The surface this antibody Fv covers is mostly helical, with charged side chains at one end and more hydrophobic ones at the other. It lies near the C-terminus of the target, a plant U-box domain-containing protein from Pentapetalae, possibly a single domain of it. All structures and binding effects here are predicted by computation, and none is measured.

Target: MSELIFCLLAQLCSCADGRAQFLAHSGGMAVVSKRILRVSAVVDDRAVHIFGLIAKFSATKEVLHEMLKVGAVSKLCMVLQADCAKYLKDKVREMLRMHASAWNNSPCIQVYLLTRYPMLQF

Starting binder: VH: EVQLLESGGDLIQPGGSLRLSCAASGVTVDDYDMSWVRQAPGKGLEWVSIISSAGSTYYADSVKGRFTISRDNSKNTLYLQMHSLRAEDTAVYYCAREEGLESMDVWGKGTTVTVSS VL: DIVMTQSPSFLSASVGDRVTITCRASQGISLYLAWYQQKPGKAPKLLIQAVSRLQSGVPSRFSGSGSGTEFTLTISSLQPEDFATYYCQQNLGFLFTFGQGTKVEIK

Predicted structure:
């Protein structure tokens, strides 16, 4: 059930109008974020895809701040530590790198660095 | 041991095309963000292009629209396809692997591109 | 583009001297600053990443510091093998820039 909903949400976000409607809904990013690492690998794949589309095509300062505020960035960092497929971790790393300046003071950026350098301290 | 070996540098006329190769060993190219960096004779380092491990590509403004970075994972090789070459593209071209804190920890030996009439 | 400006462009020093090279970013780059050493005819070598993290095998006489827009590379006691050109690099995101380089010559 959640898998079908996330497939539909990902399809909606694949075009500019659908993505704009998704972002206009005040709860959309929070709902997608909360399900990461909570339901299934299919939901994780679709959720990461949705945030990837947002990060690539709709990354205003307001949207990037909202991603941080709803915990989406923290969830993406958790994907790097979880038992997830390489391709998914690669997508997450790219997003975190792409917008590191917007999220730089977040504790989850430190976690991203630790998955590459386990003994690194800030 | 990780090694990067560039090839394909040549003498070519302005407006010409050239493809550089970077053969990797001891590493899988799609596990890393991979870059091309160039250095004109007697000048400093200039970043040219990167391909992320996810496959996304980025370019310096000076080469955007003329150069294309790619990789062939079956050959474990990085490429730089160059078109519309200009005299200012004359340089040694290095490929580099990024690791850790987004730094280029492994470099090839370089391959020389000379663009002159 | 984030412009990286190094000073000095050239530096002449004696073996044993303390050498300091500075690098200024045109905007804040957080910890995304690396230092490279390049000897004539050779590829660059990574010395320091994340402002202050020495790469494995780099002598402890090399150190990095700074934050925000102002960064330094220090060689505490210059050795003959440290004759080289040094580059800083910002690597925030995917559009990198290098400083113009600092050539260190031994007197």
């Amino acid at each position: 059930m959640s898998e079908l909903i996330f497939c539909l949400l990902a399809q909606l976000c694949s075009c500019a109008d659908g993505r704009a409607q998704f972002l206009a809904h005040s709860g959309g990013m929070a709902v997608v974020s909360k399900r990461i690492l909570r339901v299934s690998a299919v939901v994780d794949d679709r959720a990461v895809h949705i945030f990837g589309l947002i990060a690539k095509f709709s990354a205003t300062k307001e949207v990037l701040h909202e991603m941080l505020k709803v915990g989406a960035v923290s969830k993406l960092c958790m994907v790097l530590q979880a038992d997830c497929a390489k391709y998914l971790k690669d997508k997450v790393r790219e997003m975190l790198r792409m917008h590191a300046s917007a999220w730089n003071n977040s504790p989850c950026i430190q976690v991203y660095l630790l998955t590459r350098y386990p003994m690194l301290q800030f | 041991e990780v090694q990067l070996l560039e090839s394909g540098g040549d003498l070519i006329q302005p407006g010409g095309s050239l493809r550089l190769s970077c053969a990797a060993s001891g590493v899988t190219v799609d596990d890393y963000d991979m870059s091309w960096v160039r250095q004109a004779p007697g000048k400093g380092l200039e970043w040219v292009s990167i391909i992320s491990s996810a496959g996304s590509t980025y370019y310096a403004d000076s080469v955007k629209g003329r150069f294309t970075i790619s990789r062939d994972n079956s050959k474990n090789t990085l490429y730089l396809q160059m078109h519309s070459l200009r005299a200012e593209d004359t340089a040694v071209y290095y490929c580099a692997r990024e690791e850790g804190l987004e730094s280029m920890d492994v470099w090839g030996k370089g391959t020389t591109v000379t663009v002159s009439s | 583009d984030i412009v990286m400006t190094q000073s000095p462009s050239f530096l002449s020093a004696s073996v044993g001297d303390r050498v300091t090279i500075t690098c200024r970013a045109s905007q804040g780059i957080s910890l995304y600053l690396a230092w490279y050493q390049q000897k004539p005819g050779k590829a660059p070598k990574l010395l320091i990443q994340a402002v202050s993290r020495l790469q494995s095998g780099v002598p402890s006489r090399f150190s990095g510091s700074g934050s925000g827009t102002e960064f330094t590379l220090t060689i505490s006691s210059l050795q003959p093998e440290d004759f080289a050109t040094y580059y800083c690099q910002q690597n925030l995101g995917f559009l990198f820039t290098f400083g113009q380089g600092t050539k260190v010559e031994i007197k």

Binder residues carry H: for the heavy chain or L: for the light chain, and target residues have no prefix. Numbering is sequential along each chain. At the outset, the heavy chain meets K86, D90 and E94, the light chain covers A100 to N104, and both reach R97. Each round edits the parent sequence, meaning the best design so far.

## Round 1

Compared with the parent sequence, the binder carrying H:E102D and L:G93A shows a large predicted loss of affinity. In the parent, H:E102 forms a salt bridge with R97, and the L:G93 backbone hydrogen bonds to the same arginine. Aspartate shortens the acid's reach, while alanine restricts the backbone. Either could disturb R97, but the variant has no reliable placement to check. Both edits are dropped.

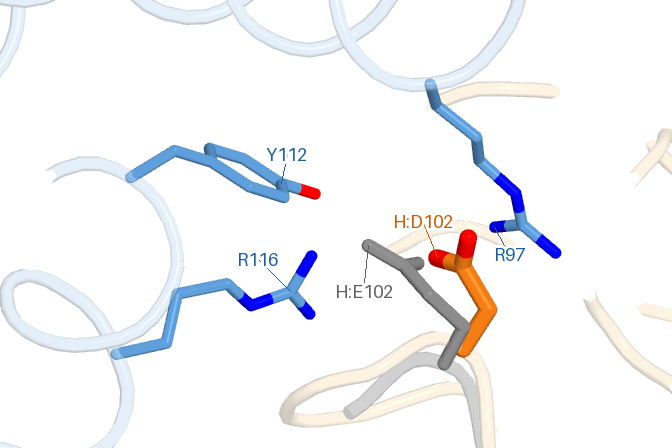
H:E102D near R97, Y112 and R116, overlaid on the parent's pose, with the old side chain gray, the new one orange and target residues blue. Only one of the repeated predictions is pictured each time, with dashes for its possible hydrogen bonds; the text counts only contacts that most of the models share.

## Round 2

Incorporating H:D31F, L:S30K and L:F94Y is predicted to reduce affinity sharply. Phenylalanine cannot keep the H:D31 salt bridge with K86, and lysine replaces a short hydrogen-bonding partner of N104. Tyrosine adds a hydroxyl to the ring lying against E94, R97 and M98. The complex is too uncertain to separate these effects, and the parent stays.

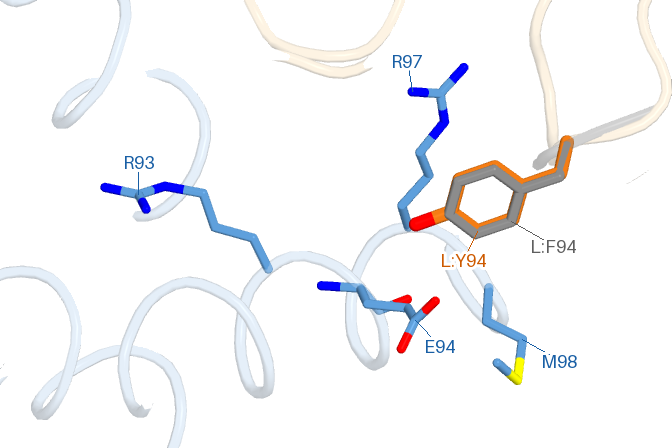
L:F94Y overlaid on the parent's pose, beside R93, E94, R97 and M98.

## Round 3

The complex with the H:L101I, L:S30D and L:F96W variant is predicted to bind far less tightly than the parent. The original residues touch L113 and L120, N104, and R97, respectively. Earlier branching, a new charge or a larger ring could each upset the fit, though no dependable pose shows which does. None is kept.

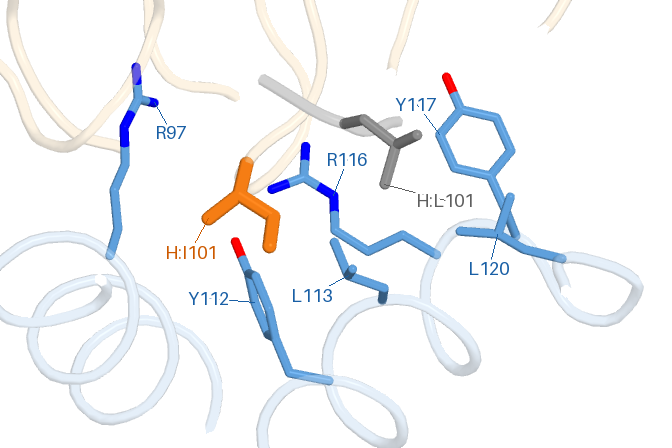
H:L101I overlaid on the parent's pose, among R97, L113, Y117 and L120.

## Round 4

Against the parent sequence, the binder carrying H:E102D and L:Y32I shows a steep drop in computed affinity. The acid facing R97 is shortened again, and the flat ring against A100 gives way to a smaller, branched side chain. The binding mode is unresolved. H:E102D now appears in two losing variants, but never alone, so its share is unclear. The parent stands.

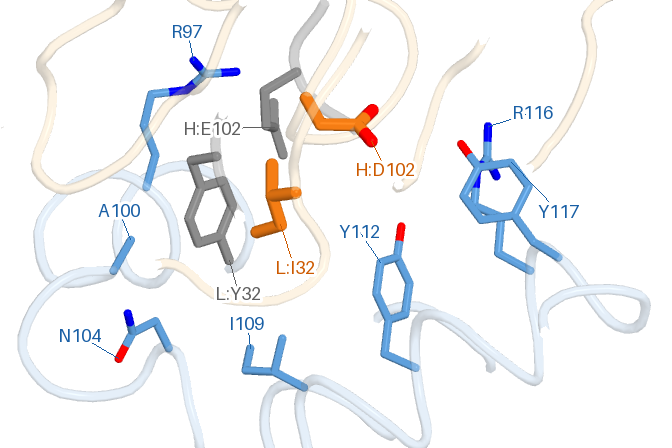
H:E102D and L:Y32I with R97, A100, N104 and R116.

## Round 5

Incorporating H:A54G, H:E102P and L:Y32F is expected to reduce affinity greatly. Glycine removes the methyl group touching D90 and E94, and phenylalanine strips the hydroxyl from the ring beside A100. Proline removes a salt bridge with R97 and constrains the heavy chain's third loop. No trustworthy complex emerges to apportion the loss, and all three are discarded.

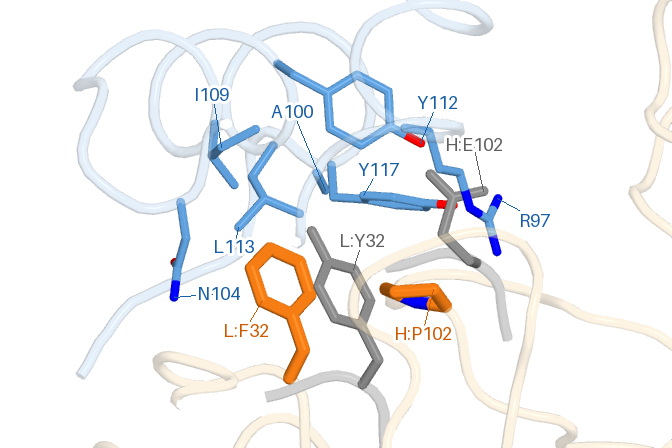
L:Y32F and H:E102P with R97, A100, N104 and L113.

## Round 6

The H:A54L and H:G100N variant is predicted to bind more tightly than the parent. Leucine keeps alanine's contacts with D90 and E94 and extends to K91, plausibly covering the nonpolar stems of these charged side chains. H:N100 trades glycine's backbone hydrogen bond with Y117 for a hydrogen bond to R93 and a backbone bond to R97.

Nearby, H:S53 gains a hydrogen bond to R93, H:L101 leaves L113 for L96 and R97, and H:D31 loses its salt bridge with K86. The gain belongs to the pair, and both edits enter the parent sequence.

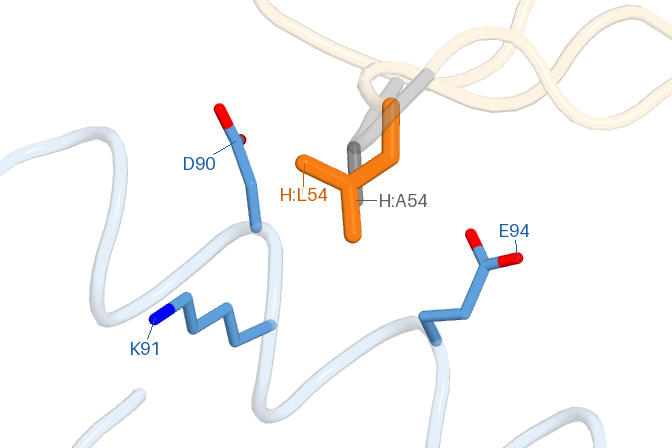
H:A54L beside D90, K91 and E94.

## Round 7

Relative to the new parent, the binder carrying H:E98F and L:S30G shows a large predicted gain in affinity. H:E98 gives up a salt bridge with R97, which phenylalanine only grazes. L:S30 gives up hydrogen bonds to Q110 and the N104 backbone, leaving glycine faintly in touch with N104 and N105.

These contacts do not explain the gain. Burying polar groups costs them their water, so the lost bonds may have been worth little, or the loops may simply settle better. Both edits are carried forward.

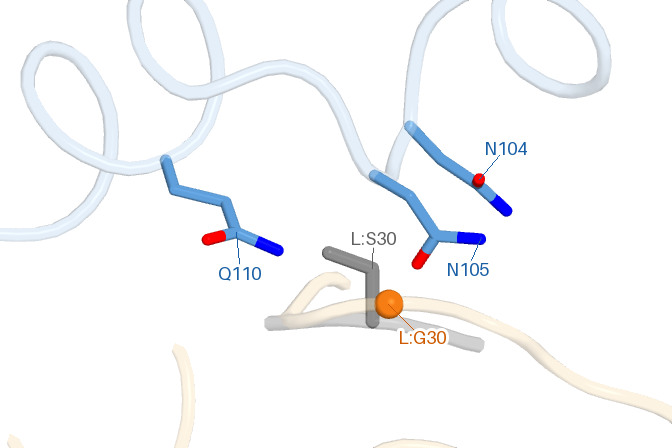
L:S30G beside N104, N105 and Q110.

## Round 8

Incorporating H:Y32D, H:E102V and L:N91A is predicted to boost affinity. H:Y32 has no lasting target contact, whereas aspartate lies against R93 and forms a salt bridge. H:E102, by now paired with R116, becomes a valine resting on L113. L:91 only brushes R97 before and after.

H:L101 picks up contacts with R93 and R97, including a backbone hydrogen bond to R97, while H:N100 loses its bonds to both. Matching acid to arginine and valine to leucine plausibly helps, although no edit is isolated. All three join the parent sequence.

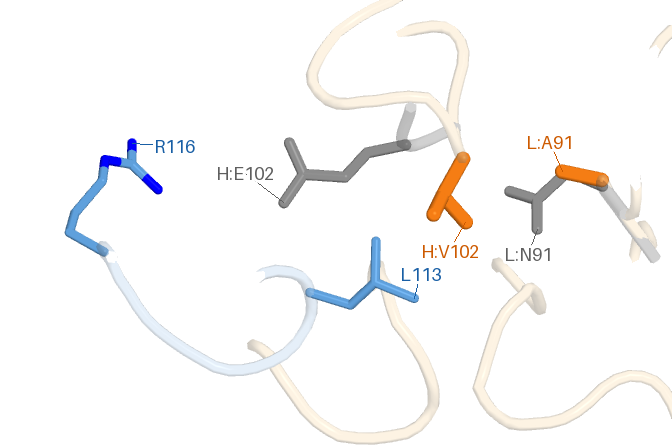
H:E102V and L:N91A, shown with L113 and R116.

## Round 9

The complex with the L:L31F and L:L92Y variant is modelled as binding much less tightly than the parent. L:F31 keeps Q110 but loses L114. L:Y92 retains leucine's contacts and adds hydrogen bonds to N104 and the S101 backbone. Elsewhere, the L:G93 bond to R97 and the H:D30 salt bridge with K86 disappear. The larger rings may shift the binder enough to outweigh their new bonds. Neither is kept.

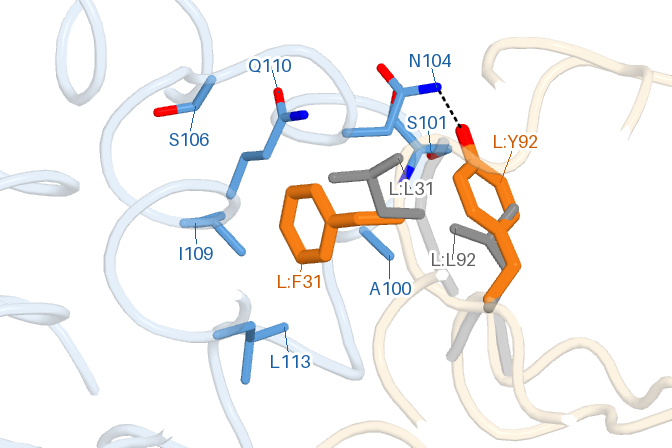
L:L92Y and L:L31F with A100, S101, N104 and Q110.

## Round 10

Compared with the parent, the binder carrying L:R53Y and L:A91V shows about the same predicted affinity. Tyrosine leaves arginine's contact with L114 for Y117, P118 and Q121, while L:V91 still only skims R97. H:E99 and H:N100 gain hydrogen bonds to Y117, but heavy-chain bonds to K86, R93 and R97 are lost. The exchange appears to even out, and the parent is retained.

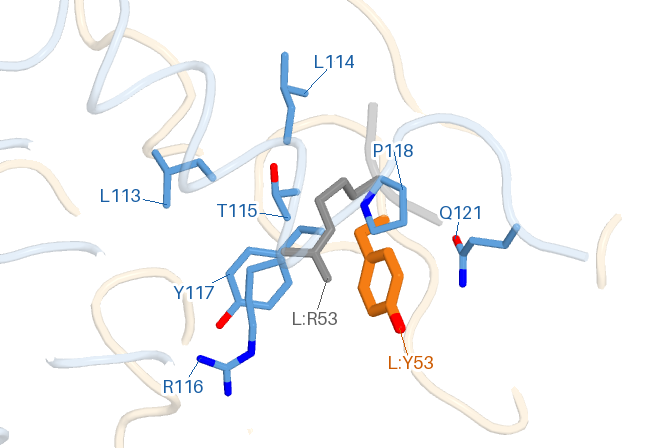
L:R53Y with L114, Y117, P118 and Q121.

## Round 11

Incorporating H:D33F, H:S52G and H:L54R is predicted to reduce affinity severely. The edits remove the acid paired with R97 and the hydroxyl bonded to E94. They also put a positive charge where leucine covers Y87, D90, K91 and E94. Any of these could matter, and the variant cannot be placed with confidence. The parent stays.

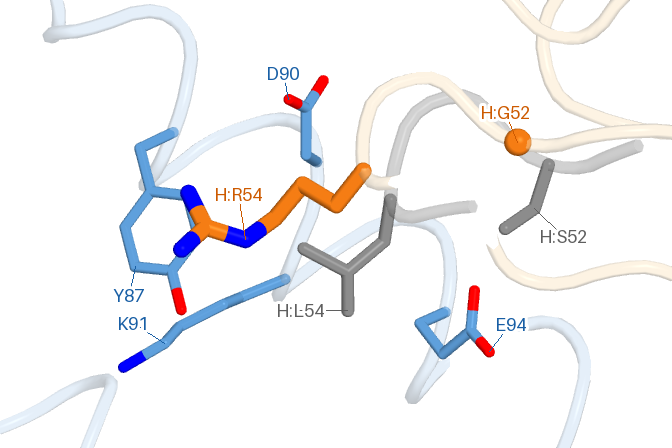
H:L54R and H:S52G overlaid on the parent's pose, near Y87, D90, K91 and E94.

## Round 12

The H:D30Y, H:S52R and L:A50V variant is expected to bind far more weakly than the parent. Tyrosine removes the charge facing K86, and valine enlarges a small contact with L113. Arginine could in principle pair with E94, but may be too long for a spot where serine already reaches it. With no credible pose, these remain guesses. The edits are dropped.

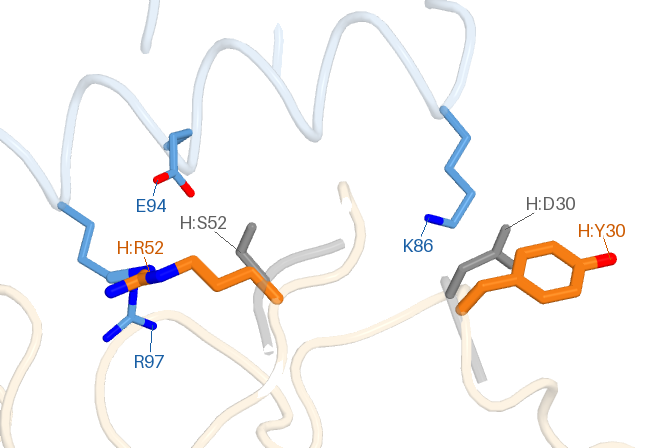
H:S52R and H:D30Y with K86, E94 and R97.

## Round 13

Against the parent sequence, the binder carrying H:D33Q and H:N100W shows a large computed loss of affinity. Glutamine reduces the salt bridge with R97 to a hydrogen bond. Tryptophan reaches L80, R93 and R116 and makes a backbone bond to R97, where asparagine only grazes Y112 and L113. H:D30 also loses its salt bridge with K86. The added surface apparently cannot offset weaker charge pairing, or the ring itself strains the fit. Neither edit is kept.

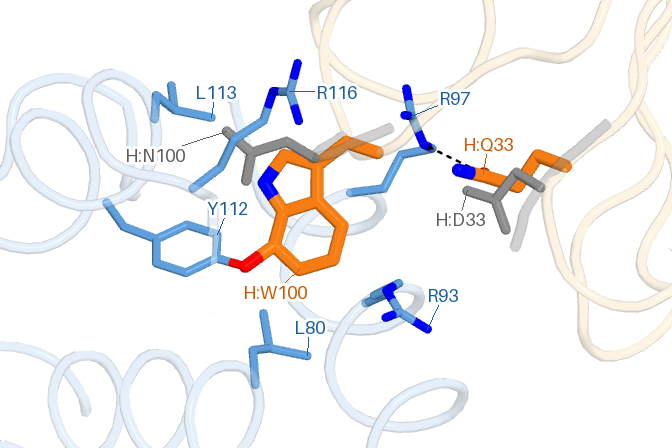
H:N100W and H:D33Q with L80, R93, R97 and R116.

## Round 14

Incorporating H:L54K and L:R53W is predicted to reduce affinity markedly. Lysine stays against D90 and E94 without forming a salt bridge, and loses Y87 and K91. Tryptophan moves the L:53 contact from L114 to R116. Both positively charged replacements of H:L54 occur in losing variants, suggesting that hydrophobic cover suits this spot better, though neither is tested alone. The parent stands.

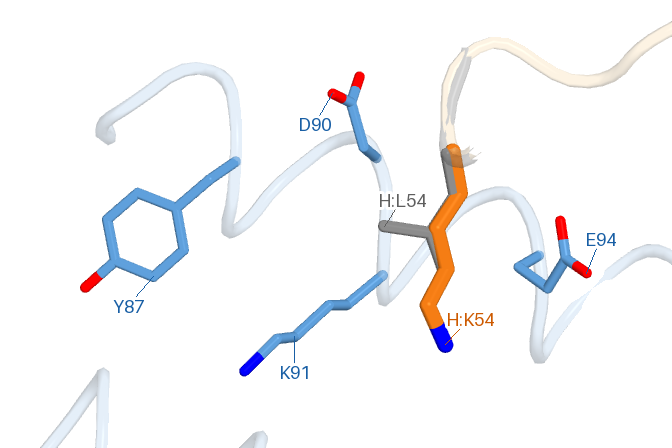
H:L54K beside Y87, D90, K91 and E94.

## Round 15

The complex with the L:G93E and L:F96L variant is predicted to bind less tightly than the parent. L:E93 loses glycine's backbone bond to R97 and just brushes S101, while L:L96 lacks the ring's steady contact with R97. The salt bridges from H:D33 to R97 and H:D32 to R93 also vanish, suggesting that this light-chain loop helps hold the charged center in register. Both edits are discarded.

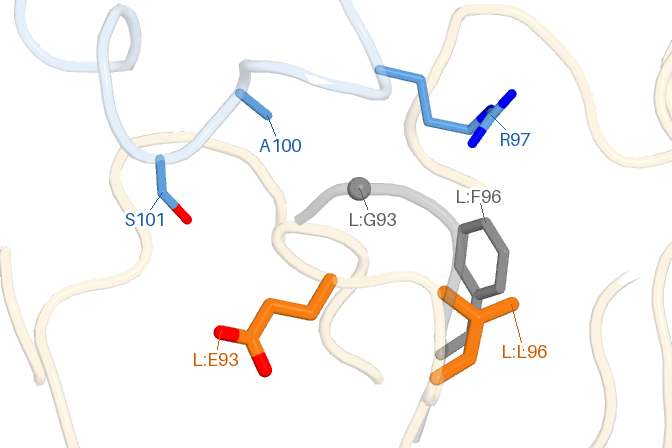
L:G93E and L:F96L with R97, A100 and S101.

## Round 16

Relative to the parent, the binder carrying H:D30E and H:D33N shows a major predicted loss of affinity. Glutamate lengthens the acid facing K86, and asparagine keeps aspartate's shape but removes the charge facing R97. No reliable structure results. Every variant neutralizing H:D33 fares much worse, which points to that charge, although other edits always accompany it. The parent stays.

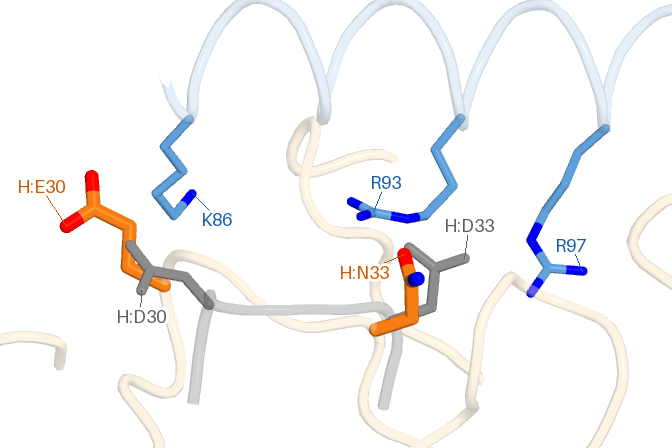
H:D33N and H:D30E overlaid on the parent's pose, near K86, R93 and R97.

## Round 17

Incorporating H:D32E, H:L101M and L:F94H is expected to reduce affinity substantially. Despite keeping its charge, H:E32 loses R93. Methionine retains leucine's contacts and adds Y112, but loses the backbone bond to R97. Histidine keeps R97 while releasing E94 and M98. Bonds from L:G93 to R97 and H:D30 to K86 also go, so side-chain length and shape appear to matter alongside chemistry. None is kept.

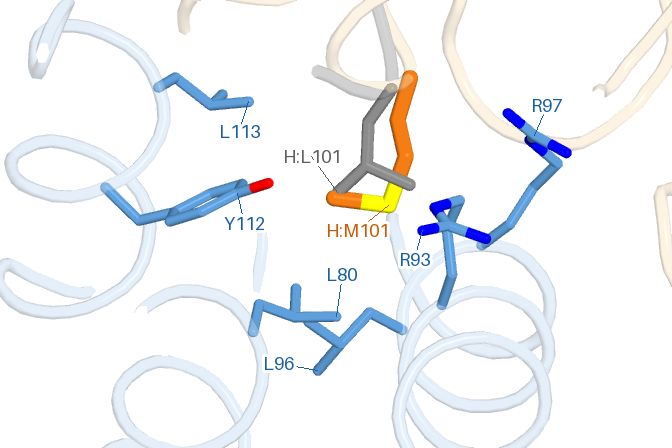
H:L101M among R93, L96, R97 and Y112.

## What this target wants

The best design is the one from round 8, carrying H:Y32D, H:A54L, H:E98F, H:G100N, H:E102V, L:S30G and L:N91A. It is predicted to bind far more tightly than the starting binder, with a confidently modelled interface.

Final binder: VH: EVQLLESGGDLIQPGGSLRLSCAASGVTVDDDDMSWVRQAPGKGLEWVSIISSLGSTYYADSVKGRFTISRDNSKNTLYLQMHSLRAEDTAVYYCARFENLVSMDVWGKGTTVTVSS VL: DIVMTQSPSFLSASVGDRVTITCRASQGIGLYLAWYQQKPGKAPKLLIQAVSRLQSGVPSRFSGSGSGTEFTLTISSLQPEDFATYYCQQALGFLFTFGQGTKVEIK

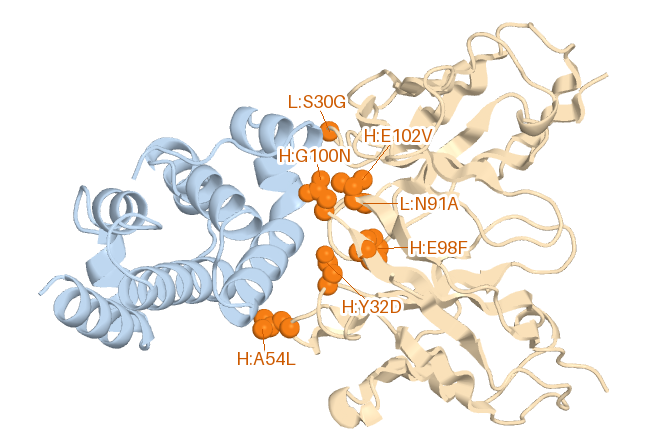
The final complex, with the target pale blue, the binder pale orange and side chains that differ from the start as orange spheres.

Because edits always come in groups, preferences at single positions are inferences. The predictions favor enclosing R97 with an acid at H:33, aromatic rings at L:94 and L:96, and backbone hydrogen bonds from L:G93 and H:L101. They favor short aspartates at H:30 and H:32 for K86 and R93, and small serines at H:52, H:53 and H:56 for D90 and E94.

Elsewhere, they favor moderately sized hydrophobic side chains: H:L54 over Y87 and K91, H:L101 against L96, H:V102 against L113, L:L31 against L114, and L:L92 over A100 and S101. L:Y32 spans A100 to L113, and glycine suffices at L:30.

The predictions argue against neutralizing H:D33, lengthening the aspartates, placing a positive charge at H:54, or forcing large rings into L:31, L:92 and H:100. Salt bridges from H:98 and H:102 appear dispensable, and new contacts seem to offer little when they displace the network around K86, R93 and R97.